# A nanobody against a Streptomyces carrier domain

The target was a carrier domain-containing protein from Streptomyces, and the sequence shown may be just one domain of it. The site was a mostly helical surface with an adjoining loop, where a patch of leucines lay among charged, largely acidic residues. All structures and binding effects described here were inferred by computation, not observed.

Target sequence: MTVHQEPRSDTERLVAEIWQEVLGIDGVGAHDNFFELGGHSLLATQVANKIDLLTDVQIDLKFFFRNPTVADLARHLLDLLREES

Starting nanobody: QVQLVETGGGLVQAGGSLRLSCAASGRGVSIYNKAWFRQAPGTEREFVALIDVVSLPRYADSVKGRFVISRDNDKNMAYLQMNSLKSEDTAIYYCGAIYGRVRGRKITAELVDYWGQGTQVTVSS

The two are predicted to dock like this:
Amino acid sequence: MTVHQEPRSDTERLVAEIWQEVLGIDGVGAHDNFFELGGHSLLATQVANKIDLLTDVQIDLKFFFRNPTVADLARHLLDLLREES
Amino acid sequence: QVQLVETGGGLVQAGGSLRLSCAASGRGVSIYNKAWFRQAPGTEREFVALIDVVSLPRYADSVKGRFVISRDNDKNMAYLQMNSLKSEDTAIYYCGAIYGRVRGRKITAELVDYWGQGTQVTVSS
């Protein structure tokens, strides 16, 4: 029996891909913590800027720092995308 | 560099269906929006459908309700399911990759960063 930690949605996959690019690592999972993977505030800013570039949605850095997993950011991003038409 | 290869084109009778596939390869292909365009003889490439980086679709009015775009990021594939085909759908269909913001923008060929070679779709009768 294998434990599976891959991203579970297209939004989670996008966020994970952005983290991998910014952090220079592979295999980012949905419940990984950005700061435990070597992230810090400058890199978090780069992640937020990349999300804005790709989706036109600005993630609040205070939210990111308090909710530092791929799943949390992806859920928040999806909620924000649904608020706009 | 991103490379795109279309497959699935062919000859089909009006009212029929075809499914086009676009295989993407290269660095960072999953973070590109994927789009289908088509070009009939004597016309410019026209937008057909787009699926953005979070898998939200958009369609040209002429195909809405008949075509369905999707993507599979595990396989780096984009698909165009074409149903209820009409003779006016006859064209070369091109897969395109678009980097960056697409929300709120008119999708034109000028936004496309990378093109596939195209696949012919011919709808008879």

Residues are numbered sequentially along each chain, not by an antibody scheme. Each variant was built on the running best and compared with it.

## The patch around target Leu14 and Leu54

Once isoleucine was introduced in place of the binder's Val53, in CDR2, the predicted interaction weakened. Valine had rested against target Leu14. The variant could not be docked with confidence, so there were no new contacts to explain the loss.

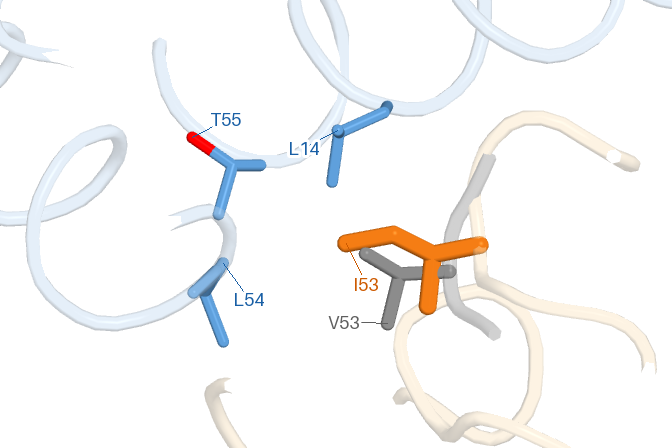
Isoleucine in place of binder Val53 near target Leu14, Leu54 and Thr55, with the old side chain gray, the new one orange and target residues blue. These views use one predicted model apiece and draw its polar contacts as dashes; the discussion ignores those that don't recur across predictions.

With asparagine in place of Tyr99, in CDR3, the modelled interface was likely worse than that of the running best. Tyrosine had hydrogen-bonded to target Lys50 while lying against Leu53 and Leu54. Asparagine is probably too short and polar to do both, though again no reliable binding arrangement emerged.

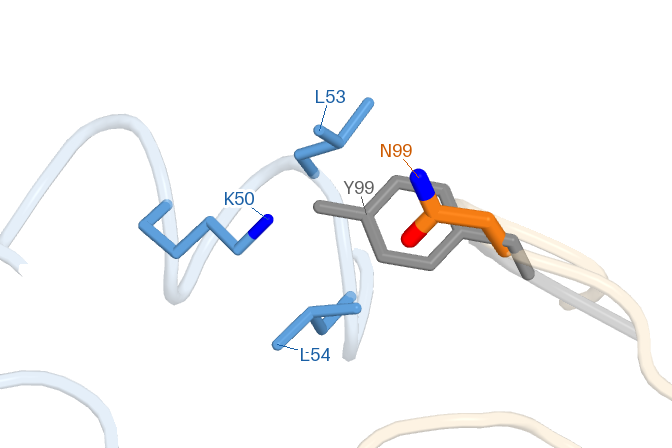
Asparagine in place of binder Tyr99, with target Lys50, Leu53 and Leu54.

Phenylalanine in place of Ile31, in CDR1, greatly improved predicted engagement of the target. The ring kept isoleucine's contacts with target Leu14, Glu17 and Leu54 and also reached Ile18 and Lys50, while binder Arg101 gained a hydrogen bond to the backbone of target Asp52. The broader side chain probably covered the greasy patch more completely. This variant became the running best.

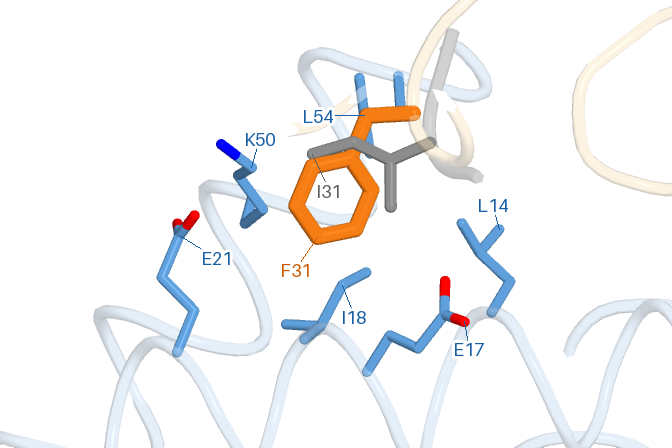
Phenylalanine in place of binder Ile31, with target Leu14, Glu17, Ile18, Glu21, Lys50 and Leu54.

## CDR2 and the turn of CDR3

When glycine was put in place of Ser55, in CDR2, the computed interaction weakened. Serine had packed against target Asp10 and hydrogen-bonded to it, whereas glycine only grazed it. Binder Asn73 picked up contacts with target Asp10 and Arg13, and Val54 with target Leu78, but these apparently did not make up for the missing serine.

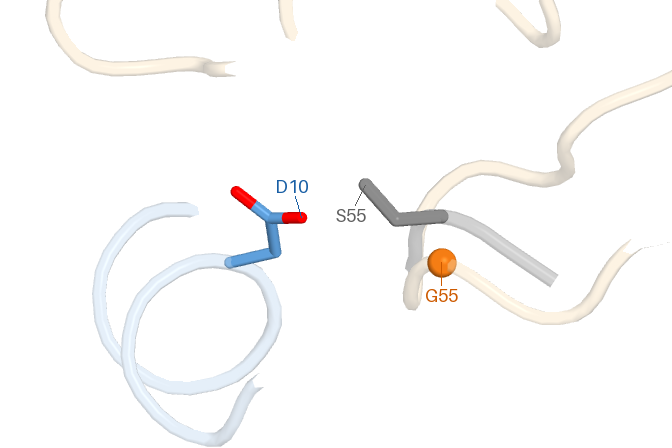
Glycine in place of binder Ser55, with target Asp10.

The interface predicted for isoleucine in place of Val54, together with serine in place of Gly100, was likely worse than that of the running best. Valine had touched target Thr11 and Leu81, but isoleucine kept only Thr11. Serine lost glycine's faint contact with target Leu53 and Leu54, and neighboring Arg101 let go of target Asp52. Either replacement could have been responsible.

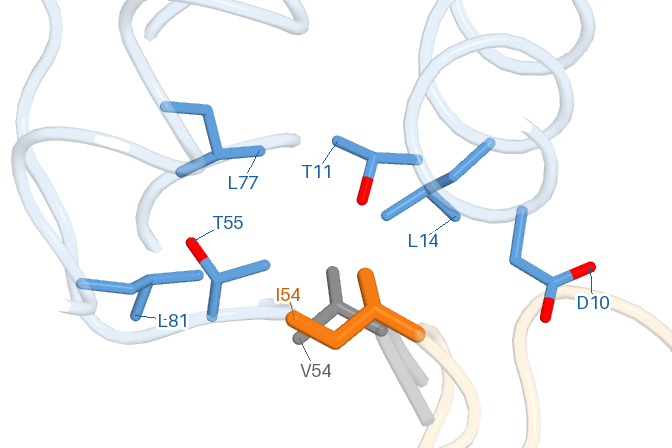
Isoleucine in place of binder Val54, with target residues including Thr11, Leu14 and Leu81.

Isoleucine in place of Val53, now alongside Phe31, sharply reduced predicted engagement. This time it could be modelled, touching target Leu54 as well as Leu14. Binder Leu56 and Arg103 also gained contacts, while Arg101 lost its salt bridge to target Asp52. These changes did not explain so large a loss, though two setbacks suggested a poor fit for the extra carbon.

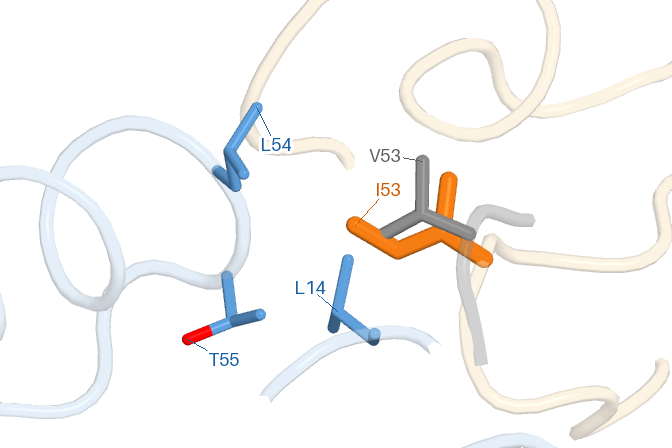
Isoleucine in place of binder Val53, with target Leu14, Leu54 and Thr55.

Once asparagine in place of Ser55 and leucine in place of Gly100 were introduced, the predicted interaction weakened greatly. Asparagine preserved both of serine's interactions with target Asp10, and leucine merely brushed target Leu53. Binder Arg101 came against target Thr55 but lost its backbone-to-backbone hydrogen bond with Leu53. That cast suspicion on position 100, though the pair could not be separated.

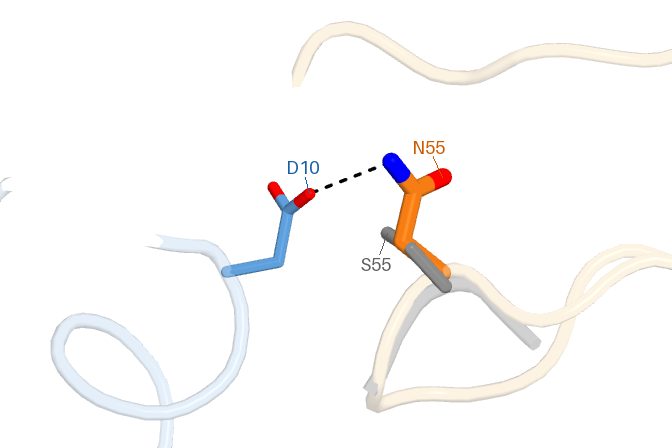
Asparagine in place of binder Ser55, with target Asp10.

With threonine alone in place of Gly100, the modelled interface was likely far worse than that of the running best. Threonine hardly met target Leu53, and the same backbone bond from Arg101 disappeared. Glycine can adopt backbone angles that other residues resist, and it probably let CDR3 turn so that the two main chains could pair.

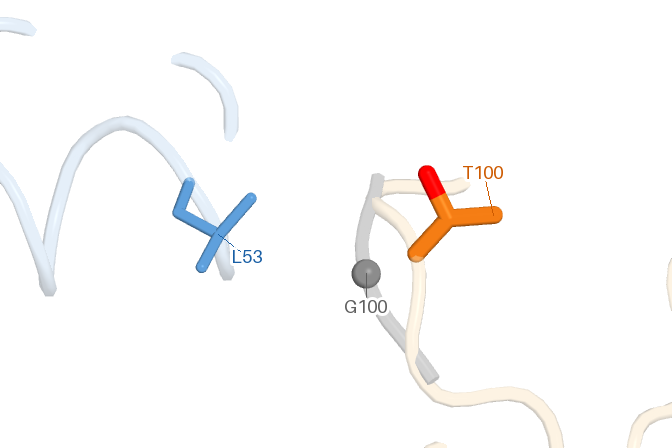
Threonine in place of binder Gly100, with target Leu53.

## CDR1 and the helix bearing target Glu17

Arginine in place of Gly28, in CDR1, improved predicted engagement. Glycine had made no lasting contact, whereas arginine formed salt bridges with target Glu17 and Glu21. Those acids lay one helical turn apart, a spacing that a long, positively charged side chain can span. Binder Phe31 lost touch with target Lys50, and Asp74 settled against target Arg13. The replacement was carried forward.

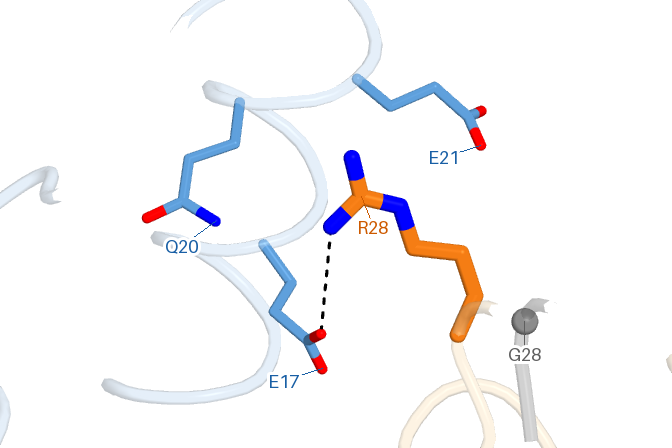
Arginine in place of binder Gly28, with target Glu17, Gln20 and Glu21.

When histidine was put in place of Phe31, the computed interaction weakened greatly. Histidine still touched target Leu14 and Leu54 and hydrogen-bonded to Glu17, but it no longer reached Ile18, and binder Arg28 lost its bridge to Glu17. A smaller, polar ring seemed a poor cover for the patch and may have competed with the arginine.

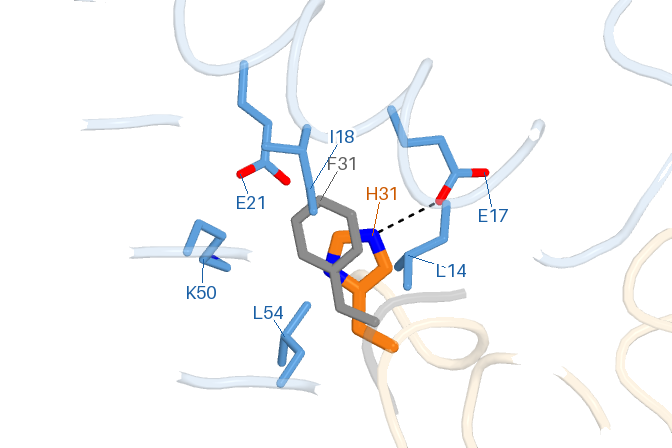
Histidine in place of binder Phe31, with target residues including Leu14, Glu17, Ile18 and Leu54.

The predicted interface for leucine in place of Phe31 was likely worse than that of the running best. Leucine kept target Glu17 and Leu54 but missed Leu14 and Ile18. Binder Arg28, Ser30 and Val54 also lost interactions with target Glu21, Glu17 and Thr11, respectively. Taken with isoleucine and histidine, this suggested that the position needed both nonpolar character and the breadth of a phenyl ring.

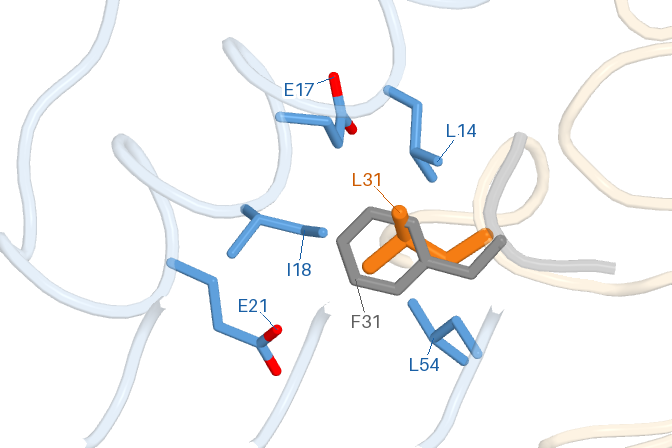
Leucine in place of binder Phe31, with target Leu14, Glu17, Ile18, Glu21 and Leu54.

## The target's stretch from Lys50 to Asp56

Lysine in place of Ser30, combined with lysine in place of Arg101, sharply reduced predicted engagement. In CDR1, serine's hydrogen bond to target Glu17 gave way to packing against Arg13, and binder Arg28 lost its Glu17 bridge and sat near the like charge of target Lys50. In CDR3, lysine kept the salt bridge to target Asp56 but lost the bonds to Asp52 and the Leu53 backbone. With both loops disturbed, neither replacement could be singled out.

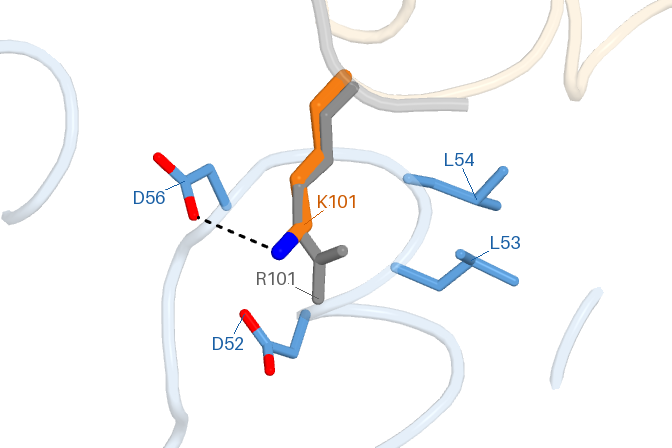
Lysine in place of binder Arg101, with target Asp52, Leu53, Leu54 and Asp56.

Once aspartate was introduced in place of Tyr99, the predicted interaction weakened greatly. Tyrosine's hold on target Lys50 and Leu54 vanished, and aspartate found no stable partner, even with a lysine nearby. The backbone bond from binder Arg101 and Arg28's bridge to target Glu17 were among the other losses. A complementary charge was apparently no substitute for the ring's reach and packing.

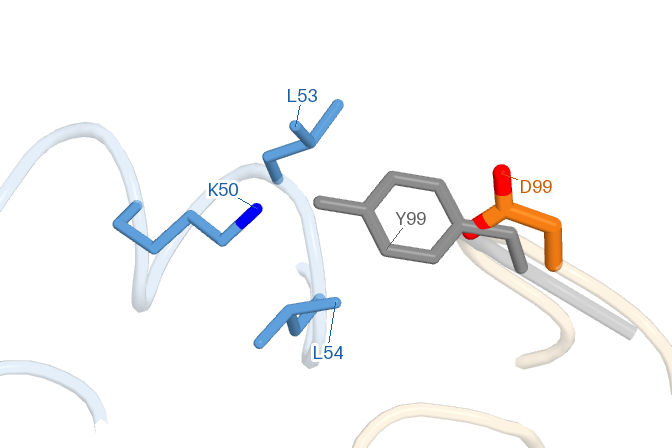
Aspartate in place of binder Tyr99, with target Lys50, Leu53 and Leu54.

With serine in place of Arg101, the modelled interface was likely better than that of the running best. Serine gave up the salt bridges to target Asp52 and Asp56, yet kept the backbone bond to Leu53 and lay against Thr55 and Asp56. Binder Arg103 gained a hydrogen bond to the backbone of target Asp56. Exposed salt bridges often contribute little, and the main-chain pairing seemed to matter more here. This became the running best.

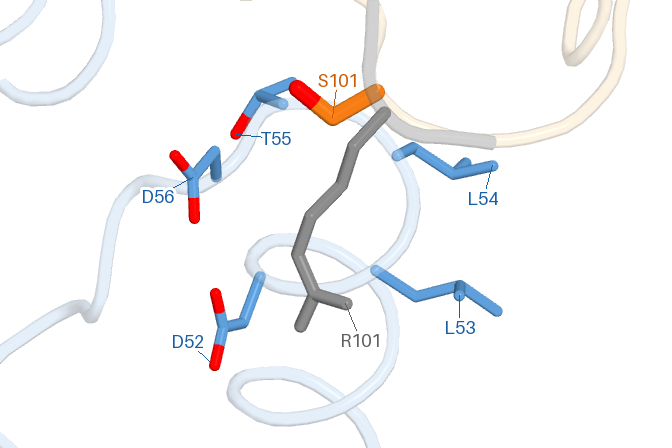
Serine in place of binder Arg101, with target Asp52, Leu53, Leu54, Thr55 and Asp56.

Asparagine in place of Tyr99, on this newer background, greatly reduced predicted engagement. It retained none of tyrosine's contacts with target Lys50, Leu53 and Leu54. Binder Arg28 also lost its bridge to target Glu17 and moved near Lys50, much as the bridge had broken with aspartate. The tyrosine may therefore have helped to seat CDR1 as well as CDR3.

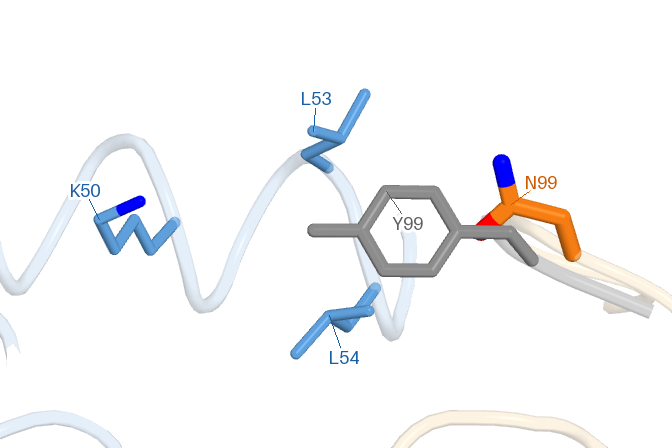
Asparagine in place of binder Tyr99, with target Lys50, Leu53 and Leu54.

When aspartate in place of Gly100 and proline in place of Ser101 were introduced together, the computed interaction weakened greatly. The original pair had lain along target Leu53 to Asp56, but the variant gave no trustworthy complex to inspect. Both were plausible culprits, since aspartate removed glycine's flexibility and proline has no backbone amide hydrogen to donate.

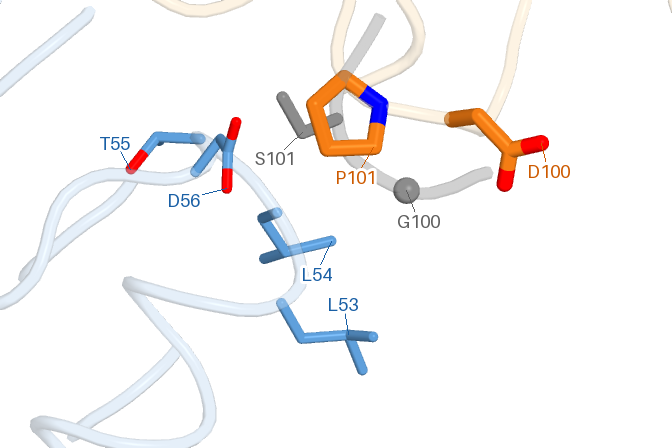
Aspartate and proline in place of binder Gly100 and Ser101, with target Leu53, Leu54, Thr55 and Asp56.

## The CDR1 and CDR3 edges

The predicted interface for proline in place of Val29, together with glycine in place of Ser30, was likely better than that of the running best. Neither residue at position 29 held the target, and glycine traded serine's hydrogen bond to target Glu17 for a light touch on Leu14 and Glu17. Meanwhile, binder Phe31 reached target Glu21, and Asn73 hydrogen-bonded to target Asp10. The pair may have reshaped CDR1 to seat its neighbors better, though neither could be credited alone. Both were carried forward.

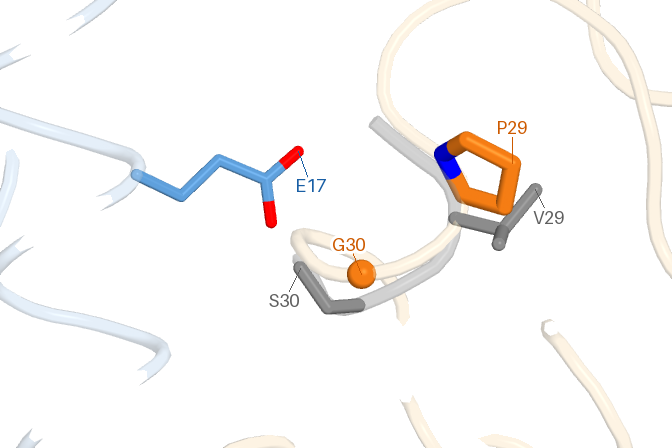
Proline and glycine in place of binder Val29 and Ser30, with target Glu17.

Histidine in place of Ser101 left predicted engagement comparable to that of the running best. It made the same backbone bond to target Leu53 and the same contacts with Thr55 and Asp56, consistent with a position that worked mainly through its main chain. Serine was retained.

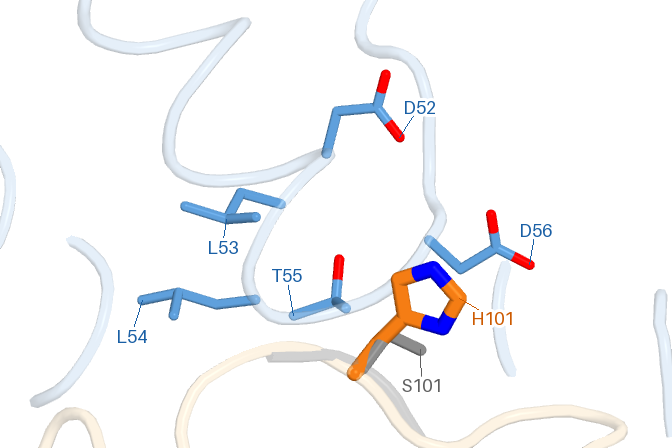
Histidine in place of binder Ser101, with target Asp52, Leu53, Leu54, Thr55 and Asp56.

## The whole interface

The best design overall carried Arg28, Pro29, Gly30, Phe31 and Ser101. It was predicted to bind far better than the starting nanobody, with a confidently modelled interface.

Final nanobody: QVQLVETGGGLVQAGGSLRLSCAASGRRPGFYNKAWFRQAPGTEREFVALIDVVSLPRYADSVKGRFVISRDNDKNMAYLQMNSLKSEDTAIYYCGAIYGSVRGRKITAELVDYWGQGTQVTVSS

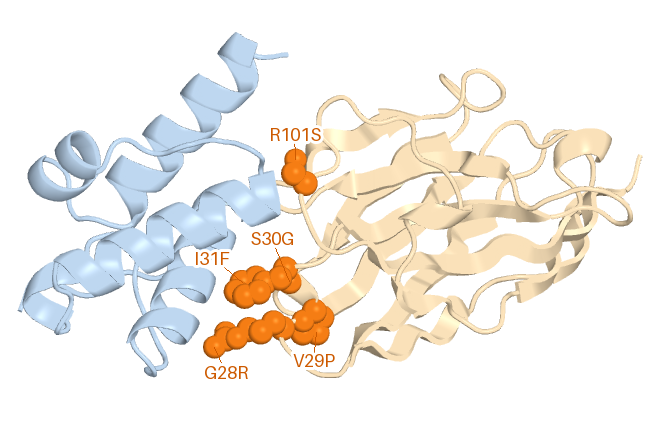
The final complex, with the target pale blue, the binder pale orange and side chains that differ from the start as orange spheres.

The predictions favored two aromatic anchors on the binder: phenylalanine at 31 over target Leu14, Ile18 and Leu54, and tyrosine at 99 between target Lys50 and the leucines at 53 and 54. Beside them, they favored arginine at 28 facing target Glu17 and Glu21, with proline and glycine as a pair at 29 and 30. In CDR2, they supported compact valine at 53 and, less certainly, at 54, with a hydrogen-bonding serine at 55 for target Asp10. In CDR3, they favored glycine at 100 followed by serine or histidine, preserving the backbone bond to target Leu53.

Binder Arg27, Asn73, Asp74 and Arg103 added polar contacts around the rim, but were never varied. The changes to avoid, by these predictions, were smaller or more polar side chains at either aromatic anchor, extra bulk at 53, loss of the side chain at 55, and replacements of Gly100 or its neighbors that disrupted the main-chain pairing with the target.